Antibody Fv design against the LigA subunit of a LigAB dioxygenase

The binder covers a largely helical surface on the LigA subunit of the aromatic-ring opening dioxygenase LigAB, from the Rhizobium/Agrobacterium group. A helix near the start of the chain and helical stretches toward its end come together here, presenting hydrophobic side chains interspersed with asparagines and aspartates. Every structure and binding outcome described here is a computational prediction, and nothing has been measured.

Target sequence: MSDTEVARFMVGVSMDAAALQRFHANPDAELKRFGISDSAAKIIKSKDAPAIHKAIKTNFGANAAADTVNVVVVVL

Starting Fv: VH: QVQLQESGPGLVKPSETLSLTCTVSGSSISIRAWHWVRQPPGKGLEGLGVIDIRGNTKYNSALMSRVTISKDNSKSQVSLKMSSLTAADTAVYYCARVIFFGLLDVWGQGTTVTVSS VL: DIQMTQSPSSLSASLGDRVTISCSASQGIDNNLNWYQQKPDGTVKLLIYYASWSVSGVPSRFSGSGSGTDYTLTISSLQPEDIATYYCQQAYSLPVTFGGGTKLEIK

This is the structural model for those sequences.
């Protein structure tokens, strides 16, 4: 369920400035703290915008996905 | 720390237009959507509408003819206008940040509006 | 607009009790269901989003579950600070809509 983990992480850190700061300082530690698997961590750390967009669309639907491009750019 | 503060008149007369402003600090308003929600005395929360990053709006179907939401990025302000007020519009009015589609993660303290003769 | 029906409208429970609040949508919403807490002073905070995903800093005693049209918020062991009104809200389509609320009191 890599897409679900990616979606949960992206929305989670968007709401939590401290978590986002920790992620930028030490990505592996914060991904582990969120319980993110290696496969999902790879997507997030590589800043793979198409894969993250797909994860958002898969979990939240097309309406939410329409807003996602700016969210990905701002967070990562 | 994102903070939202609603402001506007506490008392307005029937048939007039309500104007409220939500001042945002700690976040750029241009990269988020913003929602207005109200709560009549003793009642539940009622969504009024949302303005998205691009300035597109979507309103509560029951109120859409009377509600306008706008934003001014240079002043970090989101505004609500509601025309043709009646006593039924008496409520606490909240603004909220939409961090993600339909997800209202930070709310203002609310401002009380009373519609009375 | 999607109608959200919340039950019960009010609830009294003892400290330490397990509390369950139900929310039903007029159509399937694919887990796009959020829970909010409104304290007596009027402050509102997000607790749970996407039916079951906890917001950072929300006590672990709060959990969400459900699918399709039927969703539940559970407080595993009621604490004094949990006195509040709880709202569900669908995020499936605009305009977003809220349940009628559940006022929680401690006996």
């Amino acid at each position: 369920m890599s897409d679900t983990e990616v979606a949960r992480f992206m929305v989670g850190v968007s709401m939590d400035a401290a978590a986002l700061q920790r992620f930028h300082a030490n990505p592996d530690a914060e991904l582990k703290r969120f319980g993110i698997s290696d496969s999902a961590a790879k997507i997030i750390k590589s800043k793979d915008a198409p894969a993250i967009h797909k994860a958002i669309k898969t979990n939240f639907g097309a309406n939410a996905a329409a807003d996602t491009v700016n969210v990905v750019v701002v967070v990562l | 720390q994102v903070q939202l503060q609603e402001s506007g008149p506490g008392l307005v007369k029937p048939s007039e237009t309500l104007s409220l402003t939500c001042t945002v600090s700690g976040s750029s308003i241009s990269i988020r959507a913003w929602h207005w929600v109200r709560q009549p005395p003793g009642k539940g929360l009622e969504g009024l509408g949302v303005i998205d990053i691009r300035g597109n709006t979507k309103y509560n179907s029951a109120l859409m003819s009377r509600v306008t939401i706008s934003k001014d990025n240079s002043k970090s302000q989101v505004s609500l206008k509601m025309s043709s007020l009646t006593a039924a519009d008496t409520a606490v009015y909240y603004c909220a940040r939409v961090i993600f589609f339909g997800l209202l993660d930070v709310w203002g303290q609310g401002t009380t509006v009373t519609v009375s003769s | 607009d999607i109608q959200m029906t919340q039950s019960p409208s009010s609830l009294s429970a003892s400290l330490g009790d397990r509390v369950t609040i139900s929310c039903s949508a007029s159509q399937g919403i694919d887990n796009n269901l959020n829970w909010y807490q409104q304290k007596p002073d009027g402050t509102v905070k997000l607790l749970i989003y996407y039916a079951s995903w906890s917001v950072s800093g929300v006590p672990s005693r709060f959990s969400g579950s459900g699918s399709g049209t039927d969703y539940t918020l559970t407080i595993s062991s009621l604490q004094p600070e949990d006195i509040a009104t709880y709202y569900c809200q669908q995020a499936y389509s605009l305009p977003v809509t809220f349940g009628g609320g559940t006022k929680l009191e401690i006996k």

HC and LC denote the binder's heavy and light chains, each numbered sequentially and not by an antibody scheme. At the start, CDR-H3 lies across target Val11, Met15, Ile56 and Phe60, while CDR-L2 and the adjoining framework cover the first helix and reach target Asn59 and Phe60. Each round modifies the best design so far and is compared with it.

Round 1 makes the framework substitution LC Tyr49→Ala, and the modelled interaction gets weaker. The tyrosine rests against target Val11 and Met15, whereas alanine keeps no steady contact. A methyl group is probably too short to cover this hydrophobic patch. The starting design stays.

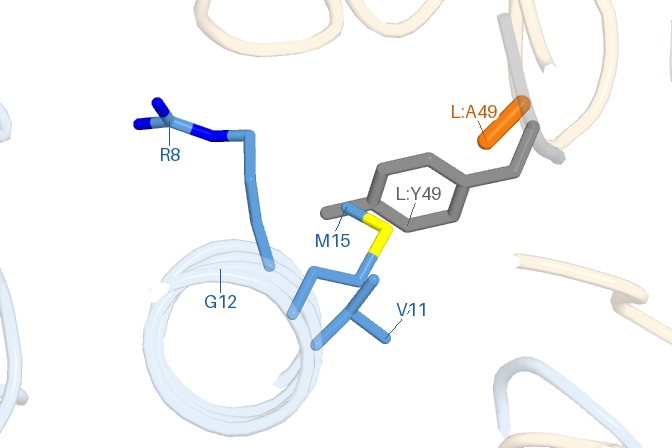
LC Tyr49→Ala beside target Val11 and Met15, with the old side chain in gray, the new one in orange and target residues in blue. Throughout, dashed lines are the polar contacts of just the one model drawn; the discussion ignores those that don't recur across predictions.

In round 2, HC Arg32→Tyr/Phe100→Leu is predicted to boost binding. In CDR-H1, Arg32 only grazes target Ser14 and Val74, while tyrosine hydrogen-bonds to the Ser14 backbone and leans on Val74. In CDR-H3, Leu100 keeps the phenylalanine's contacts with target Ile56 and Phe60 but trades Val11 and Ala64 for Thr68 and Val71. A branched side chain may fit this hollow better than a flat ring, though either substitution could account for the gain. Both are carried forward.

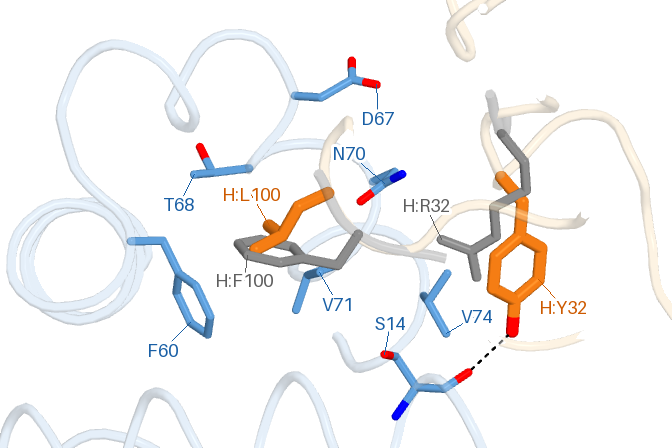
HC Arg32→Tyr/Phe100→Leu with target Ser14, Phe60, Thr68, Val71 and Val74.

Round 3 brings HC Asp105→His in CDR-H3, and predicted affinity is higher. Both side chains touch target Met15, where an imidazole is plausibly a better neighbor for the greasy thioether than a carboxylate. Nearby, LC Tyr49 gains a hydrogen bond to the target Gly12 backbone and LC Ser56 settles against target Asp16. HC Tyr32 loses its Ser14 bond and now lies against target Asn70. His105 is kept.

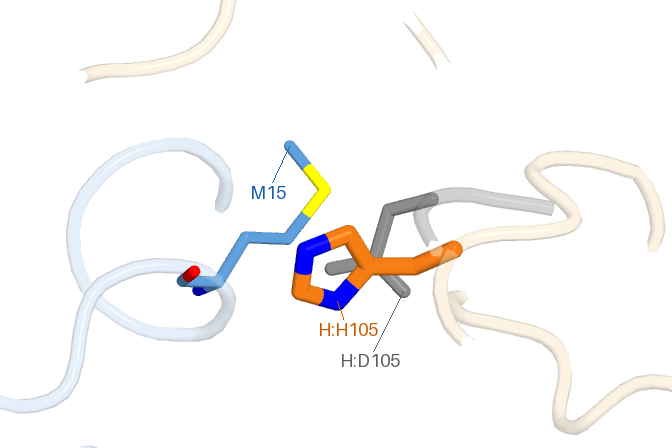
HC Asp105→His next to target Met15.

With HC His105→Leu/LC Ser93→Arg in round 4, the Fv is predicted to bind much more weakly. Leu105 still touches target Met15, and the backbone of Arg93 in CDR-L3 hydrogen-bonds to target Asn63. However, HC Tyr32 and Val98 lose target Asn70, and HC Ile53 loses target Val69. The two substitutions cannot be separated, but a hydrophobic contact at 105 does not by itself secure a good result. The pair is dropped.

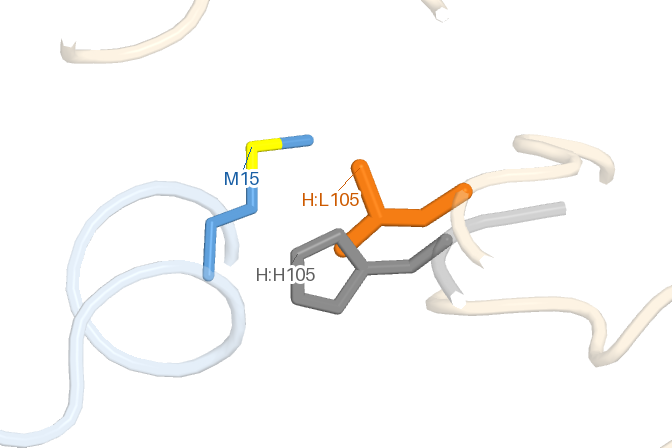
HC His105→Leu next to target Met15.

HC Ile99→Val, in round 5, leaves predicted affinity about the same. The shorter CDR-H3 side chain still reaches target Met15. HC Arg54 gains a salt bridge to target Asp67 and LC Tyr92 a hydrogen bond to target Asn63, while HC Val98 loses its backbone bond to target Asn70. These shifts may offset one another, and Ile99 stays.

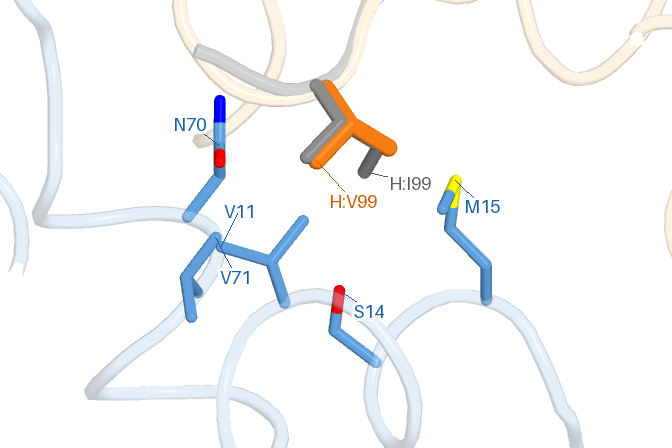
HC Ile99→Val among target Val11, Ser14, Met15, Asn70 and Val71.

Round 6 combines HC Phe101→Tyr/LC Tyr50→Gly, which is predicted to diminish binding. Tyr101 in CDR-H3 stays by target Asn63, exchanges Ala64 for Asp67 and bonds to Asp67 through its backbone. In CDR-L2, Tyr50 covers target Asn59 and Phe60 and hydrogen-bonds to the Asn59 backbone, all of which glycine gives up. Losing that ring is the likelier cause, although it is not tested alone. Neither substitution is kept.

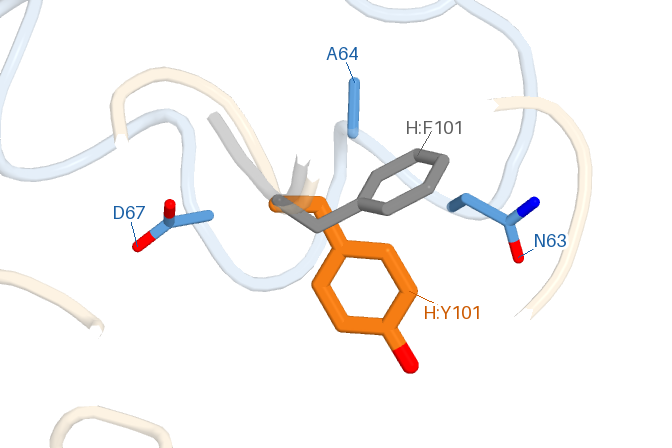
HC Phe101→Tyr near target Asn63, Ala64 and Asp67.

For HC Tyr32→Asn in round 7, the modelled interaction is essentially unchanged. Asparagine only brushes target Asn70, where the tyrosine lay against it. As in round 5, the HC Arg54 salt bridge to target Asp67 appears and the HC Val98 backbone bond goes. The ring at 32 seems dispensable in this setting, but with no gain Tyr32 remains.

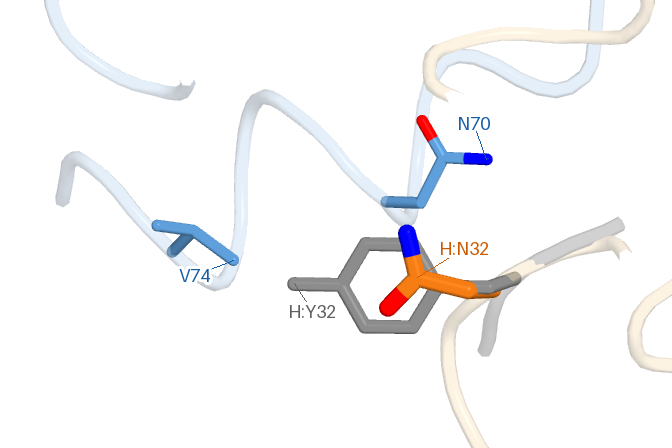
HC Tyr32→Asn beside target Asn70 and Val74.

Round 8 tests HC Arg54→Ile/Leu100→Met, and predicted affinity is lower. Arg54 in CDR-H2 touches target Ala66, while isoleucine finds no lasting partner. Met100 retains target Phe60 and Val71 and reaches Val11, but loses Ile56, Thr68 and the leucine's backbone bond to Asn70. The flexible, unbranched methionine may fill the hollow less well, and removing a positive charge near target Asp67 may also matter. Both are discarded.

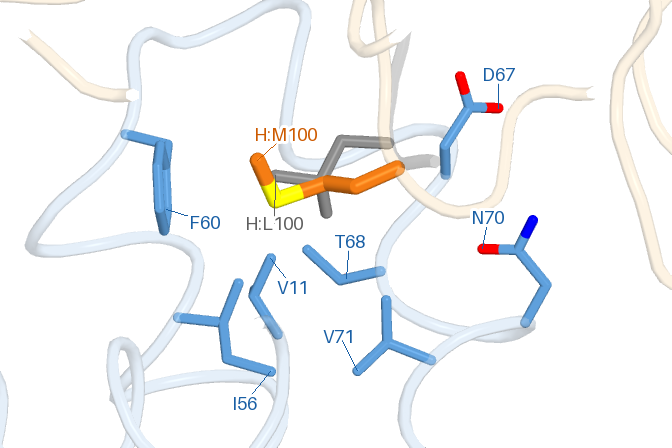
HC Leu100→Met among target Val11, Ile56, Phe60, Thr68, Asn70 and Val71.

In round 9, LC Asp30→Asn/Tyr92→Arg makes the modelled interaction stronger. Asp30 in CDR-L1 has no steady contact, and asparagine only skims target Asn59. Arg92 in CDR-L3 loses the tyrosine's backbone bond to target Asn63, and HC Phe101 moves from Asn63 to target Ala62. These contacts do not explain the gain. Both substitutions make the LC more positive, which might suit a site containing target Asp67. The pair joins the best design so far.

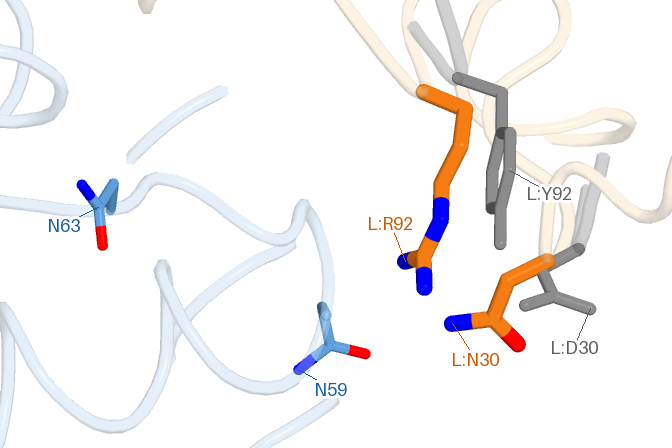
LC Asp30→Asn/Tyr92→Arg near target Asn59 and Asn63.

Round 10 introduces HC Ile31→Thr/Phe101→Ala, and predicted affinity falls sharply. Position 31 in CDR-H1 makes only glancing contacts near target Asn70 and Val74 with either residue. Phe101 lies against target Ala62 and Asp67, whereas alanine meets Phe60 as the whole pose shifts. HC Tyr32 and Val98 lose target Asn70, and HC Arg54 loses target Ala66. The large ring may be a spacer that keeps the Fv in register. The pair is set aside.

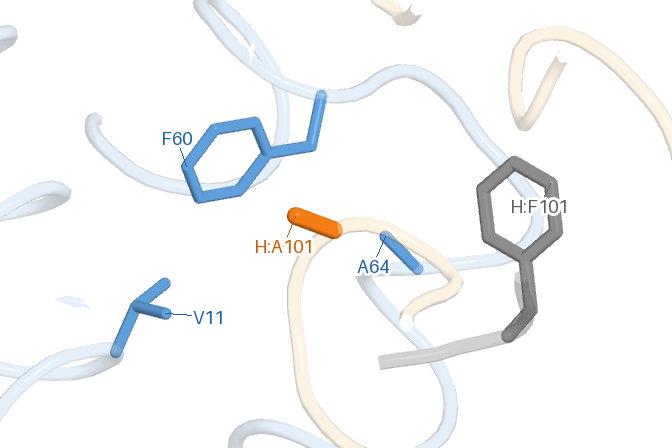
HC Phe101→Ala with target Val11, Phe60 and Ala64, the old binder laid onto the new pose.

With HC Ala33→Ser/Ile99→Val, the round 11 design is predicted to bind more weakly. Ala33 in CDR-H1 is in faint contact with target Asn70, while serine hydrogen-bonds to target Asp67. Val99 keeps target Met15. HC Ile53 and Arg54 both leave target Ala66, so the new bond may come at the expense of CDR-H2 packing. Since valine was neutral on an earlier design, suspicion falls more on serine. Neither is retained.

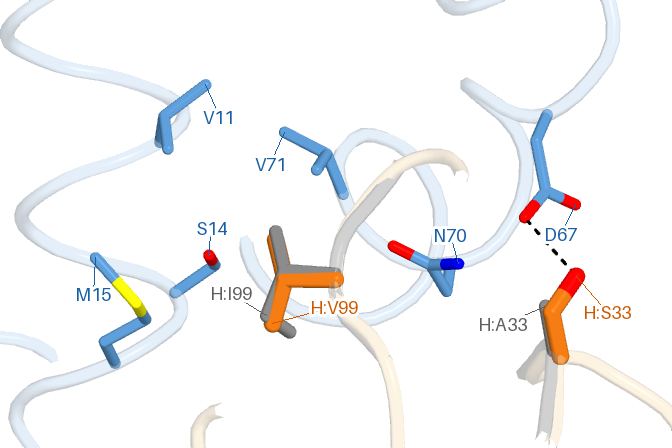
HC Ala33→Ser/Ile99→Val with target Met15, Asp67 and Asn70.

HC Val98→Gln/Phe101→Ala, in round 12, is predicted to diminish binding greatly. In CDR-H3, Gln98 replaces the valine's backbone bond to target Asn70 with hydrogen bonds to target Thr68 and the Ala65 backbone. Ala101 again meets target Phe60 in a shifted pose, and HC Tyr32 and Ile53 lose target Asn70 and Ala66, respectively. The new polar contacts apparently cannot make up for the displacement, and the pair is dropped.

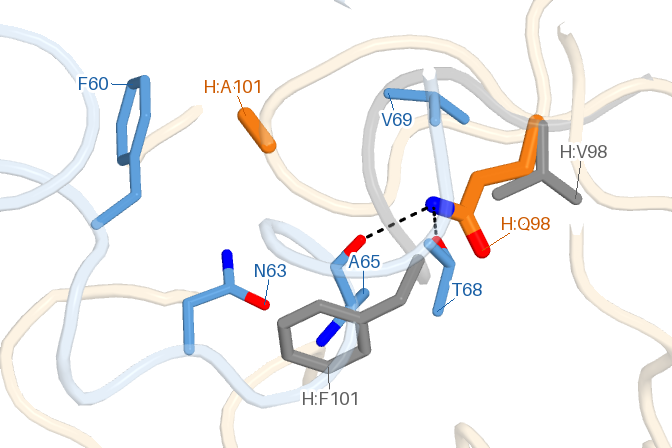
HC Val98→Gln/Phe101→Ala with target Phe60, Ala65 and Thr68, the old binder laid onto the new pose.

Round 13 pairs HC Ile31→Thr/Ile99→Val, and the modelled interaction gets weaker. Thr31 bonds to target Asn70 through its backbone, in place of the isoleucine's light contact with target Val69, Asn70, Val73 and Val74. Val99 holds target Met15, but CDR-H2 again leaves target Ala66. A smaller, polar residue may suit the valine-rich helix less well than isoleucine. Both isoleucines stay.

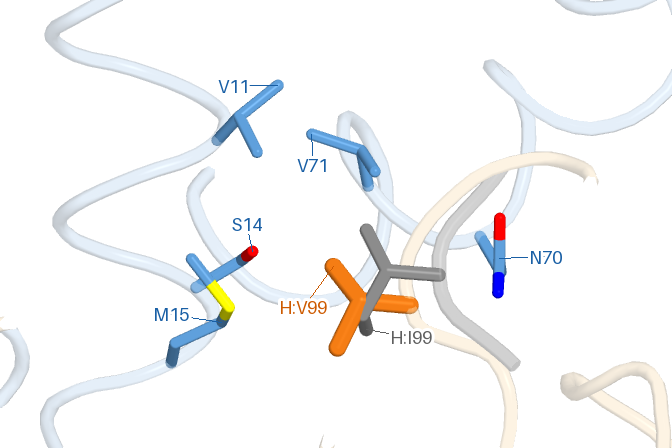
HC Ile99→Val with target Val11, Ser14, Met15, Asn70 and Val71.

Round 14 makes HC Val98→Gln/Ile99→Val, for which predicted affinity is lower. Gln98 hydrogen-bonds to target Asp67, and the backbone bond to target Asn70 passes from position 98 to Val99, which still touches target Met15. HC Ile53 and Arg54 lose target Ala66. HC Asp52 is no longer close to the like charge of Asp67, but any relief appears insufficient. The design is not kept.

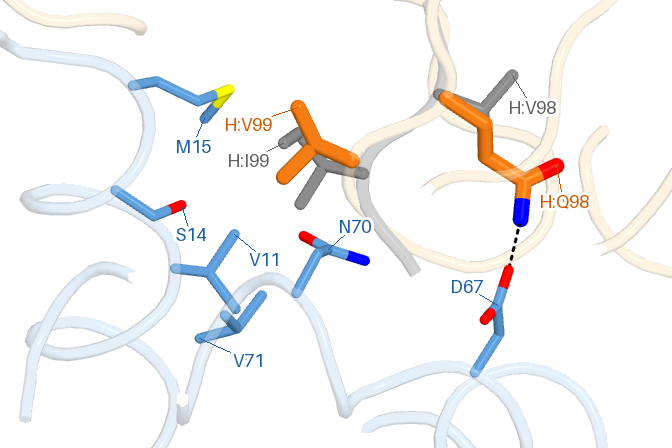
HC Val98→Gln/Ile99→Val with target Met15, Asp67 and Asn70.

After HC Val98→Gln/LC Val96→Ile in round 15, the modelled interaction is far weaker. Gln98 has no steady target contact, and LC position 96 in CDR-L3 has none with either residue. The pose shifts, bringing HC Leu100 onto target Met10 and Val11 and HC Phe101 onto target Ala7, while CDR-H2 leaves target Ala66. The larger side chains may disturb how the loops sit together. Both valines remain.

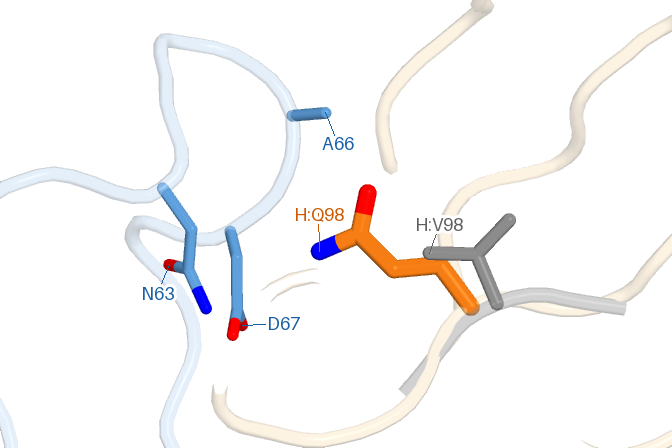
HC Val98→Gln with target Asn63, Ala66 and Asp67.

Round 16 takes HC Val98→Gln alone, and the Fv is predicted to bind much more weakly. Glutamine only grazes target Asn70, the backbone bond is gone, and HC Ile53 and Arg54 lose target Ala66. This substitution is thus enough for a large predicted loss. The bond also vanished in rounds 5 and 7 at no evident cost, so the likelier problem is that a long polar side chain unsettles the loops around it. The milder loss in round 14 may reflect compensation by Val99. Val98 stays.

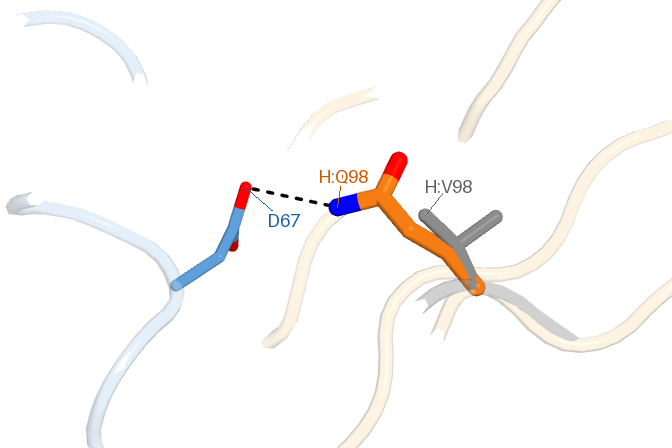
HC Val98→Gln near target Asp67.

In round 17, HC Ile31→Thr/LC Ala91→Gly gives much lower predicted affinity. Thr31 again makes a backbone bond to target Asn70, while HC Val98 loses its own and HC Arg54 leaves target Ala66. Neither residue at LC position 91 has steady target contact, so any effect of glycine is probably indirect, perhaps through a looser CDR-L3. The pair is discarded.

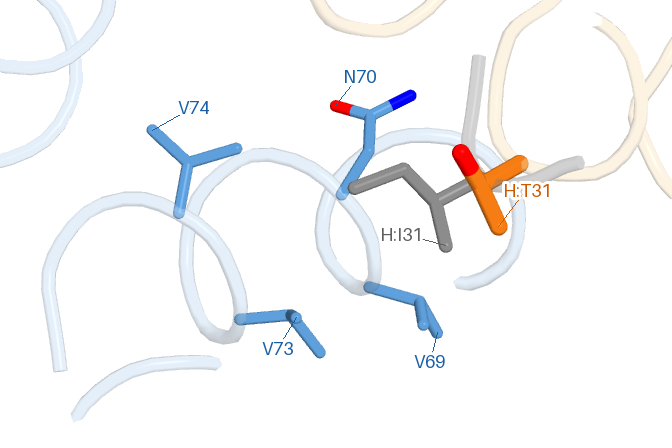
HC Ile31→Thr beside target Val69, Asn70, Val73 and Val74.

Round 18 tries HC Ile31→Thr/LC Ser54→Leu, which is predicted to diminish binding. Thr31 just brushes target Asn70 and no longer reaches the neighboring valines. LC position 54 in CDR-L2 makes no steady contact before or after. Every design carrying Thr31 has lower predicted affinity, which points toward the threonine, although it always comes with another substitution. Neither is kept.

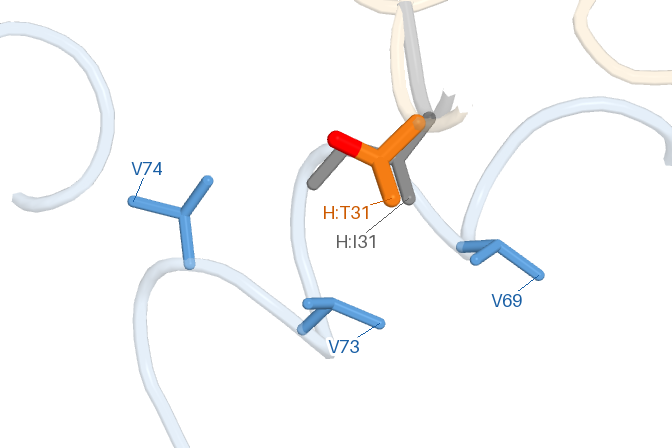
HC Ile31→Thr beside target Val69, Val73 and Val74.

The best design overall comes from round 9 and carries HC Arg32→Tyr/Phe100→Leu/Asp105→His and LC Asp30→Asn/Tyr92→Arg. It is predicted to bind much more tightly than the starting Fv, and its interface is modelled with confidence.

Final Fv: VH: QVQLQESGPGLVKPSETLSLTCTVSGSSISIYAWHWVRQPPGKGLEGLGVIDIRGNTKYNSALMSRVTISKDNSKSQVSLKMSSLTAADTAVYYCARVILFGLLHVWGQGTTVTVSS VL: DIQMTQSPSSLSASLGDRVTISCSASQGINNNLNWYQQKPDGTVKLLIYYASWSVSGVPSRFSGSGSGTDYTLTISSLQPEDIATYYCQQARSLPVTFGGGTKLEIK

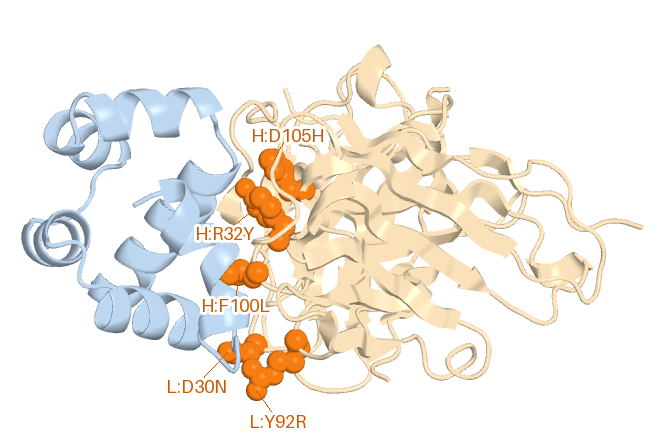
The final complex, with the target in pale blue, the binder in pale orange and the side chains that differ from the start as orange spheres.

For this target, the predictions favor a binder that covers Val11, Met15 and Phe60 with aromatic and aliphatic side chains. LC Tyr49 spans all three, with LC Tyr50 and Trp53 adding rings around target Phe60 and LC Ser56 hydrogen-bonding to target Asp16. Target Met15 is also met by HC Leu103, by isoleucine or valine at HC 99, and by HC 105, where histidine is preferred to aspartate. The hollow formed by target Ile56, Phe60, Thr68 and Val71 accepts the branched HC Leu100.

Along target Ala66 to Val74, the predictions favor a compact valine at HC 98 and CDR-H2 held against Ala66. Paired substitutions also suggest keeping a large ring at HC 101, isoleucine at HC 31 and a more positive LC, while HC 32 accepts tyrosine or asparagine. The clearest things to avoid are alanine at LC 49 and glutamine at HC 98, followed by stripping the rings from LC 50 or HC 101. New hydrogen bonds to target Asp67 or Asn70 bring no predicted gain in designs that give up the surrounding packing.